How do you grip a patch of protein that offers almost no charge to pair with? This site, on a carrier domain-containing protein from Bacillaceae, is a helical surface rich in leucine, valine and methionine, bordered by a loop of mixed polar and greasy residues. The binder that has to fit it is a nanobody.

The target sequence: MTFDQFRQLIADISHAPIEAIQEHSSFRDDIGIDSLQMVNLLVAVAEKTGVSLGNLTDSDDYVSPGNLYYALFGGN

The starting nanobody: EVQLVESGGGLVQAGGSLRLSCVASGIDLSSAVLAWYRQPPGNERDWVATIIAGITFYADSVKGRFTVSRDNAKNTLYLQMNSLEPEDTATYYCWDEFNDIWGQGTLVTVSS

Predicted complex (target, then binder):
Amino acid sequence: MTFDQFRQLIADISHAPIEAIQEHSSFRDDIGIDSLQMVNLLVAVAEKTGVSLGNLTDSDDYVSPGNLYYALFGGN
Amino acid sequence: EVQLVESGGGLVQAGGSLRLSCVASGIDLSSAVLAWYRQPPGNERDWVATIIAGITFYADSVKGRFTVSRDNAKNTLYLQMNSLEPEDTATYYCWDEFNDIWGQGTLVTVSS
Repeated sequence: MTFDQFRQLIADISHAPIEAIQEHSSFRDDIGIDSLQMVNLLVAVAEKTGVSLGNLTDSDDYVSPGNLYYALFGGN
Repeated sequence: EVQLVESGGGLVQAGGSLRLSCVASGIDLSSAVLAWYRQPPGNERDWVATIIAGITFYADSVKGRFTVSRDNAKNTLYLQMNSLEPEDTATYYCWDEFNDIWGQGTLVTVSS
């Protein structure tokens, strides 16, 4: 899953405009995703890609799309 | 094969505490996405909390009062409920999201 595909999935779940969903956007303050929407996003990513959710152990992973994408899919 | 069994419900006074248990069989709790839901009398099921990889997400109505924990050795999910209010009266269910399996529920009644 590319970062742009991930951004579109966030938009679909949160109903936020795609332009609000950037690497450093705040999930809470800029996008407006709530706790249940975050759970739904994580489940959807796992179902679509088979990626493990087991590495999401740091609350900082959930601050921004960039942080979450890196935690799910890794750096390089 | 997957089964979830809730227990620990009962009658408690407002301001009191109660701990619910959800014993699982047929799954490894450490890798599961597990949730607590509740159904107030005459209402629909409401989301309470979900645990993913040791990070817990809570509904705003229970934040700071409810805590989810897990005992992998006993294959048991817990819901610690503090500062209970009459509005917390409901049947509480645990749910395995990936397998779409619900427990039978345990009734919690909070009296004023």

Every structure and outcome here is a computed view of the interface, not a lab result. Numbering runs sequentially along each chain rather than by an antibody scheme, and residues belong to the binder unless labelled as the target's.

At the start, framework residue W47 rests on target S35 and L36. CDR2, the second of the nanobody's three binding loops, spans helix and loop on the target, while CDR3 meets target V43 and A46. A script makes each design from the running best, initially the starting nanobody.

The first design is T50V/F57V, both in CDR2. T50 sits against target V39, and the F57 ring covers target S35, M38, V39, L42 and Y62. The variant is predicted to bind far less avidly than the running best, and no reliable pose emerges. Losing the broad ring could be responsible, but so could losing the threonine hydroxyl.

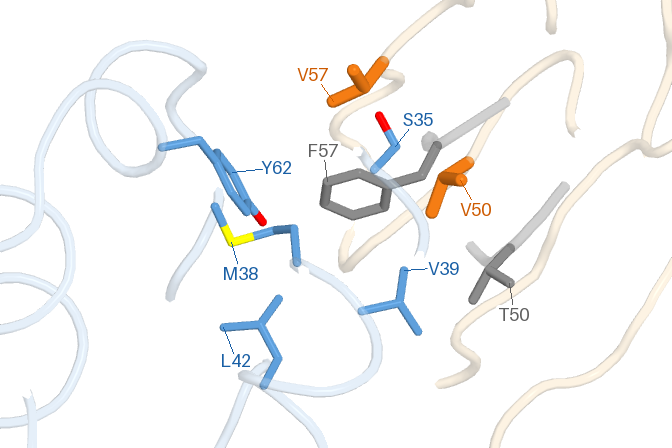
T50V/F57V beside target S35, M38, V39, L42 and Y62, with old side chains in gray, new ones in orange and target residues in blue. Each close-up shows one of several predicted models, with close polar atoms joined by dashes; the text goes by what most predictions agree on, which may be fewer bonds.

A53K/I55G changes the CDR2 tip, where A53 meets target G54 and I55 leans on target T57 and Y62. Taken together, the replacements appear to strongly disfavor modelled binding. The nanobody's placement becomes uncertain, perhaps because lysine crowds the target loop or glycine leaves a gap.

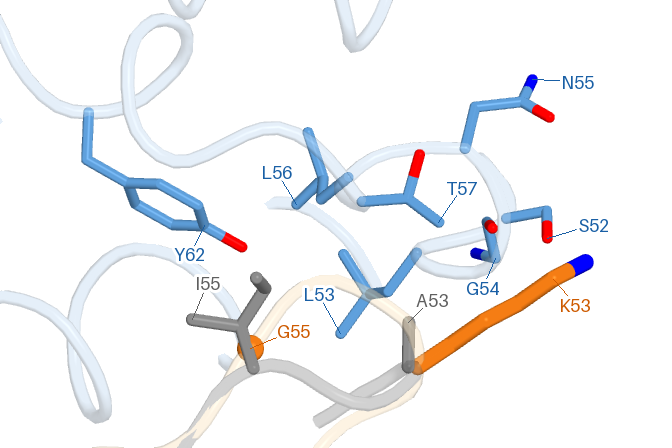
A53K/I55G laid onto the earlier pose, near target G54, L56, T57 and Y62.

I52F/I55T enlarges I52, which lies against target L42 and L53, and puts a smaller, polar residue by target T57 and Y62. The prediction is a steep regression, with no convincing complex. Either too much bulk at 52 or too little hydrophobic surface at 55 would be a plausible cause.

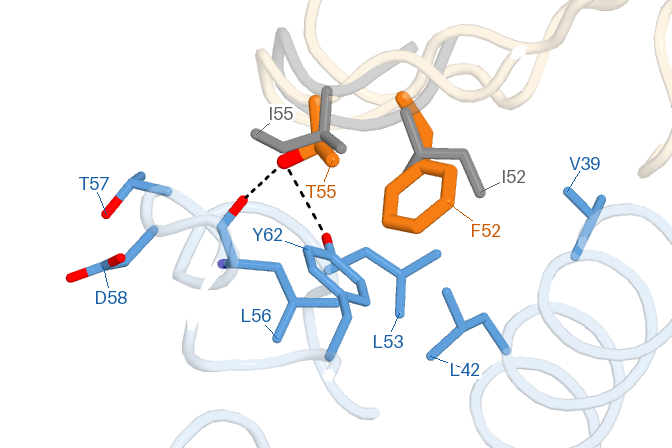
I52F/I55T among target L42, L53, T57 and Y62.

F57S swaps the ring over target S35, M38, V39, L42 and Y62 for a small hydroxyl side chain. This neither helps nor hurts predicted binding, and the running best stands. The nanobody takes a different pose, however, with S57 just grazing target L53 and G54. The tie therefore says little about whether serine can fill the ring's original place.

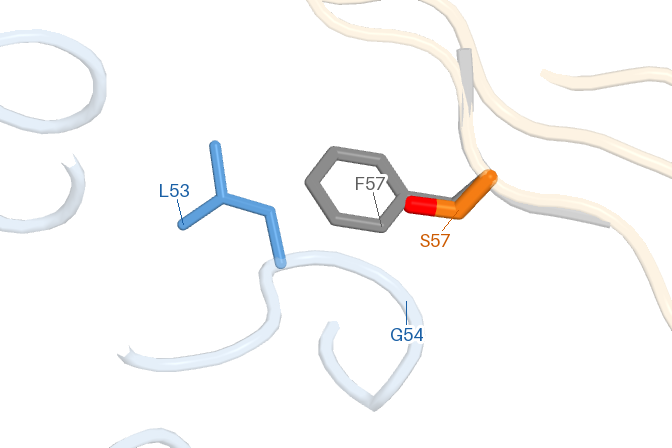
F57S near target L53 and G54, with the old binder laid onto the new pose.

F57Y adds a hydroxyl to the same ring, between target M38, V39 and Y62. This variant is expected to bind much less avidly, and it has no dependable pose. One possibility is that the hydroxyl finds neither room nor a hydrogen-bond partner.

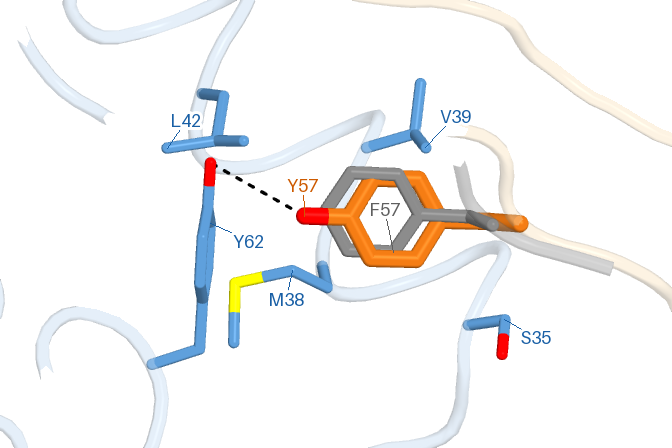
F57Y with target S35, M38, V39, L42 and Y62.

I52M/F98V alters both the isoleucine on target L42 and L53 and the CDR3 phenylalanine on target A46. As a pair, they weigh heavily against computed binding. No clear arrangement emerges, and the effect of a more flexible methionine cannot be separated from that of a shorter valine.

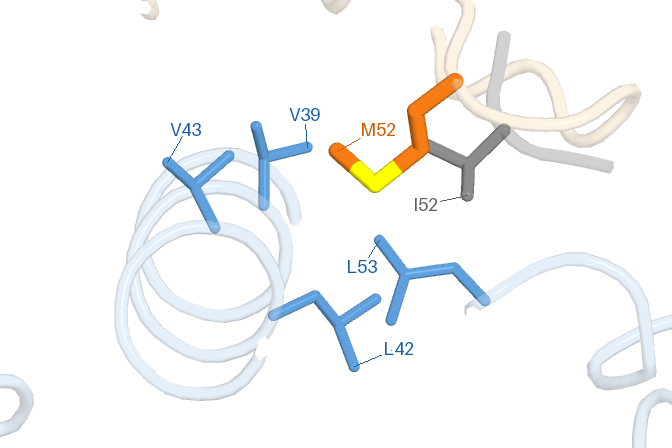
I52M with target V39, L42, V43 and L53.

F57L keeps a hydrophobic side chain at the contact with target M38, V39 and Y62, but removes the aromatic ring. The modelled result is a large step back, with the pose unresolved. Greasiness alone seems insufficient here, possibly because branched leucine cannot reproduce a flat face.

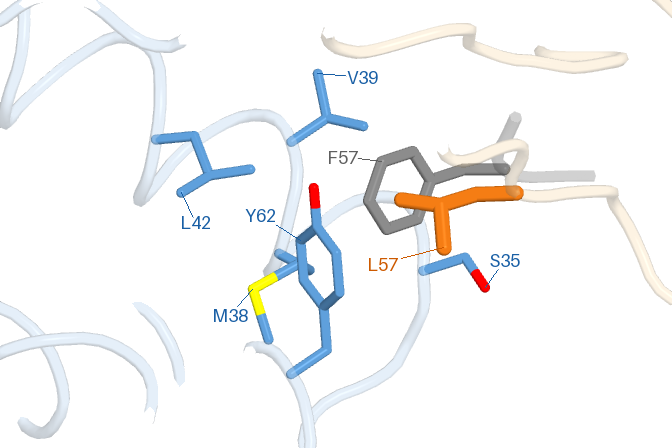
F57L with target S35, M38, V39, L42 and Y62.

V33W puts the largest side chain in CDR1, where valine only brushes target V43 and L53. It badly hurts predicted binding and leaves no trustworthy pose. A light contact need not mean spare room, and tryptophan may wedge the surfaces apart.

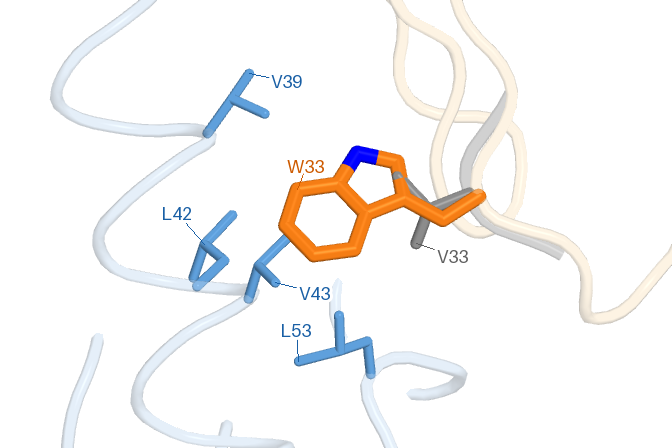
V33W laid onto the earlier pose, by target V39, L42, V43 and L53.

F98R exchanges the ring on target A46 for a long, positively charged side chain. The variant is predicted to bind about as well as the running best and is not kept. R98 makes only glancing contact with target A46, suggesting that the ring contributes little that is essential.

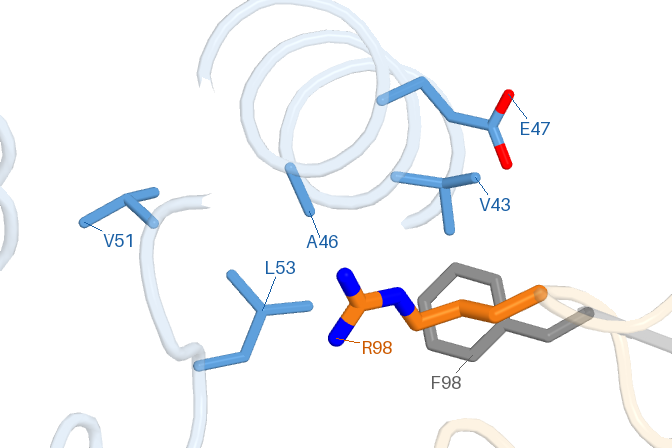
F98R near target V43, A46, E47, V51 and L53.

S30R/Y58I changes two peripheral residues: S30 in CDR1 has no consistent contact, and Y58 in CDR2 skims target S35. Together they appear to favor binding in the prediction, and this becomes the running best. R30 just reaches target G54, while I58 still skims target S35. Such faint contacts do not explain the gain, and neither replacement can claim it alone.

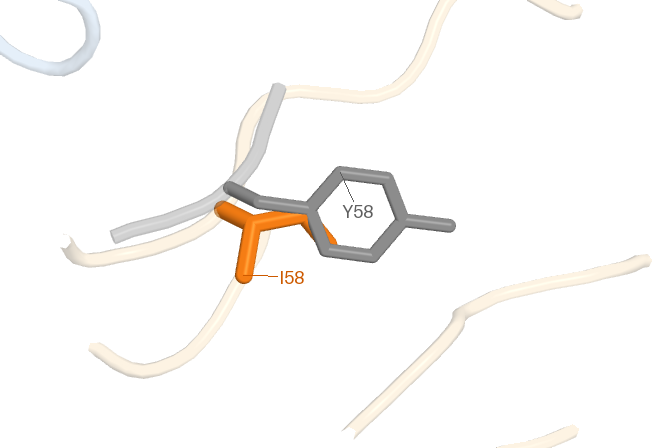
Y58I, with no target residue close enough to draw.

On this background comes F57R/F98Y. F57 now covers target S35, M38, V39 and Y62, and F98 lies against target V43, A46 and L53. The computed outcome is a severe regression with no settled pose. Burying a charge at 57 is a plausible cost, although the new hydroxyl at 98 may contribute.

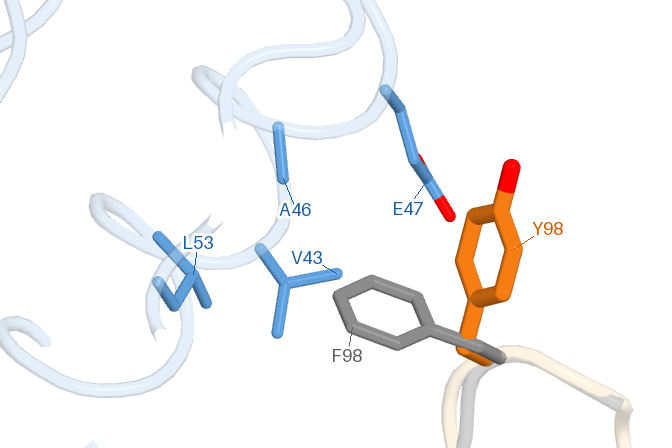
F98Y laid onto the earlier pose, near target V43, A46, E47 and L53.

F98L puts a smaller hydrophobic residue in place of the ring on target V43, A46 and L53. It helps predicted binding and joins S30R/Y58I in the running best. L98 nestles against target V43, and over in CDR2, A53 gains a contact with target L56. Leucine may let the nanobody seat more comfortably while keeping a nonpolar contact on the helix.

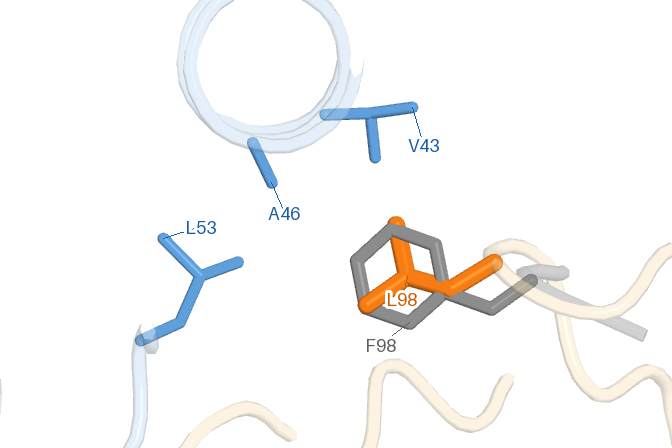
F98L with target V43, A46 and L53.

G54I adds a branched side chain to a CDR2 glycine that has no regular partner on the target. The variant is expected to bind less avidly than the running best. I54 reaches target T57, but I55 loses that same residue and A53 loses target L56. Glycine may allow a turn that positions both neighbors, so the new contact comes at their expense.

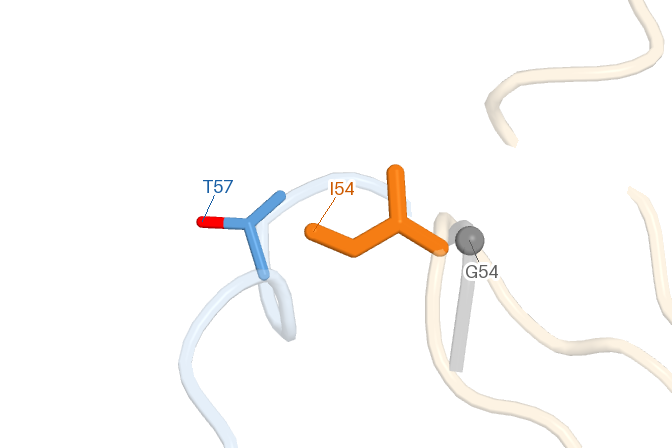
G54I beside target T57.

I52V trims one carbon from the side chain on target L42 and L53. Taken on its own, it appears neutral for modelled binding, and I52 stays. Valine reaches both target leucines too, so the extra carbon seems dispensable.

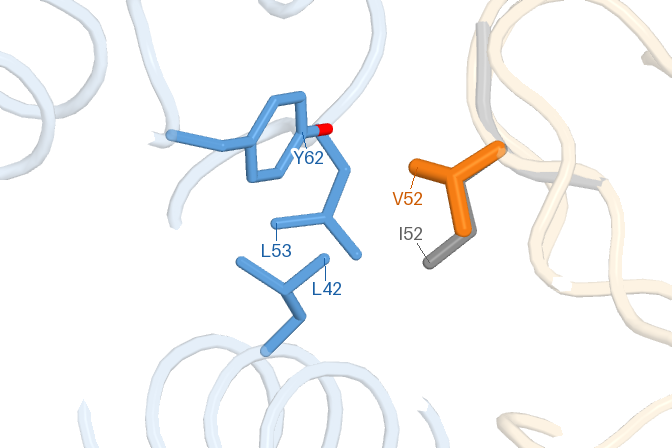
I52V with target L42, L53 and Y62.

E97H replaces the CDR3 glutamate that lies along target V43. The prediction falls far below the running best. Histidine still rests on target V43, so the contacts do not explain the drop. Glutamate's charge or flexibility may matter in a way that simple proximity misses.

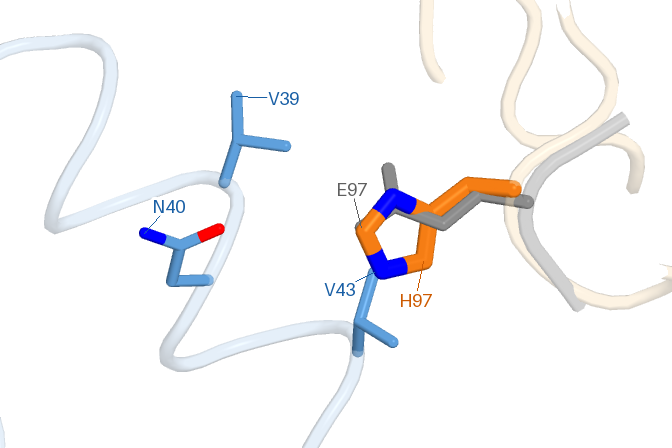
E97H near target V39, N40 and V43.

F57W enlarges the ring over target S35, M38, V39 and Y62. It sharply hurts computed binding, and the nanobody cannot be placed with confidence. As with tyrosine, being aromatic is apparently not enough, and the indole may overfill the space.

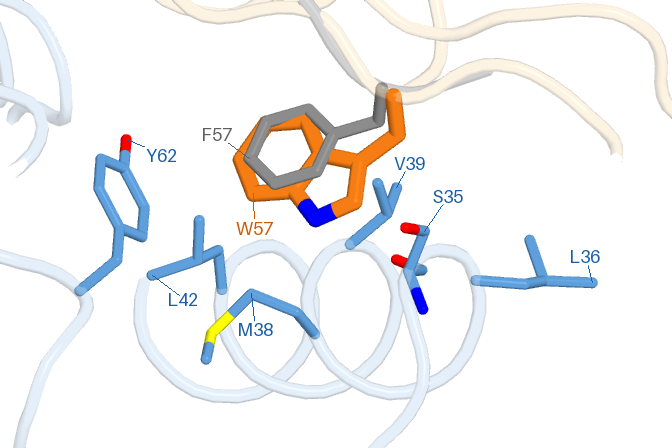
F57W laid onto the earlier pose, by target S35, M38, V39 and Y62.

A53F adds a phenyl ring to the methyl group tucked against target G54 and L56. The variant is predicted to bind far less avidly, with no credible pose. Alanine probably sits too close to the target loop to leave room for a ring.

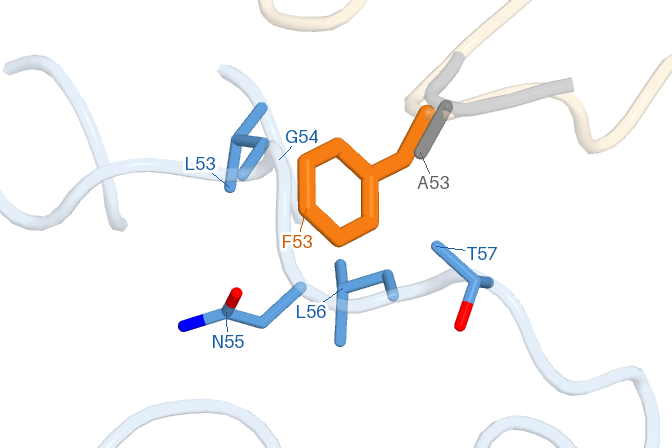
A53F laid onto the earlier pose, along target L53, G54, N55, L56 and T57.

F57G removes the side chain that covers target S35, M38, V39 and Y62. By itself, it strongly disfavors predicted binding, and no well-defined complex results. Glycine presumably leaves the patch bare without gaining the alternative pose that serine finds on the starting background.

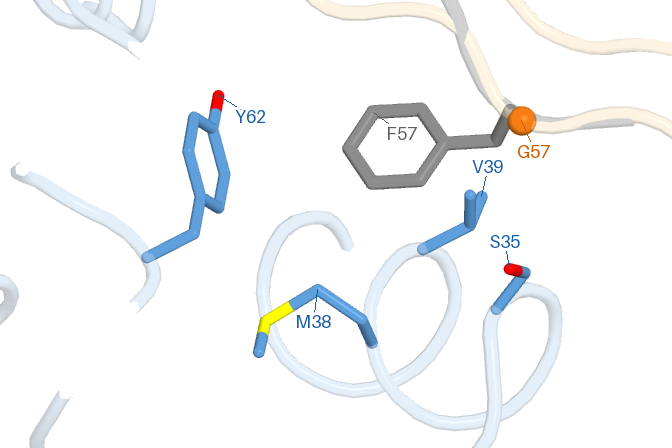
F57G laid onto the earlier pose, by target S35, M38, V39 and Y62.

G54I/I58Y gives the CDR2 glycine, which has no steady contact, a side chain, and restores tyrosine where I58 brushes target S35. The modelled result is a regression from the running best. Y58 also only brushes target S35, while I54 picks up target T57, I55 lets go of it, and A53 loses target L56. This repeats the pattern of G54I alone, which is probably enough to account for the loss.

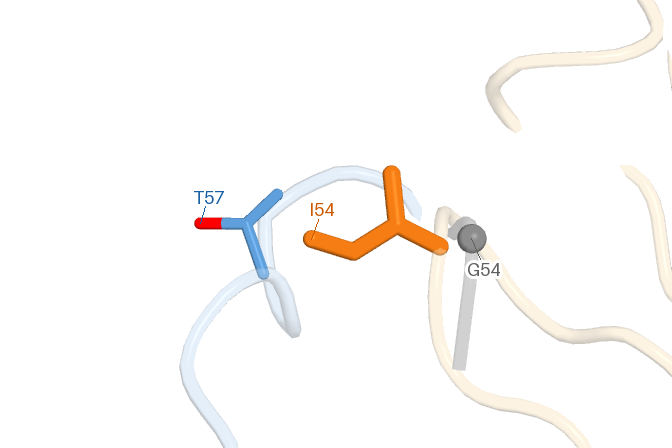
G54I next to target T57.

The overall best design is S30R/Y58I/F98L. It is predicted to bind far better than the starting nanobody, though confidence in its modelled interface is only moderate.

Its sequence: EVQLVESGGGLVQAGGSLRLSCVASGIDLRSAVLAWYRQPPGNERDWVATIIAGITFIADSVKGRFTVSRDNAKNTLYLQMNSLEPEDTATYYCWDELNDIWGQGTLVTVSS

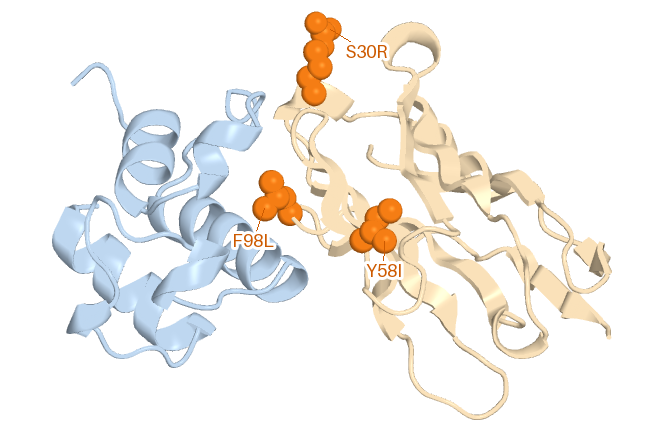
The whole final complex, with the target in pale blue, the binder in pale orange and the S30R/Y58I/F98L side chains as orange spheres.

The predictions favor a closely fitted, mostly hydrophobic surface centered on CDR2. In this pose, position 57 wants phenylalanine over target S35, M38, V39 and Y62, since the only replacement that holds level, serine, comes with a different pose. Position 52 accepts isoleucine or valine against target L42 and L53. At the tip, a small A53 and a flexible G54 suit the target loop, with I55 covering target T57 and Y62. W47 and T50 add contacts along the helix, though neither is tested alone.

Around target V43, the favored set is valine at 33, glutamate at 97 and leucine at 98. R30 and I58 are favored as a pair, for reasons the contacts leave open. The changes to avoid, by these predictions, are large rings at 33 or 53, histidine at 97, a resized or reshaped ring at 57, and a branched side chain at 54 that gains its own contact while its neighbors lose theirs.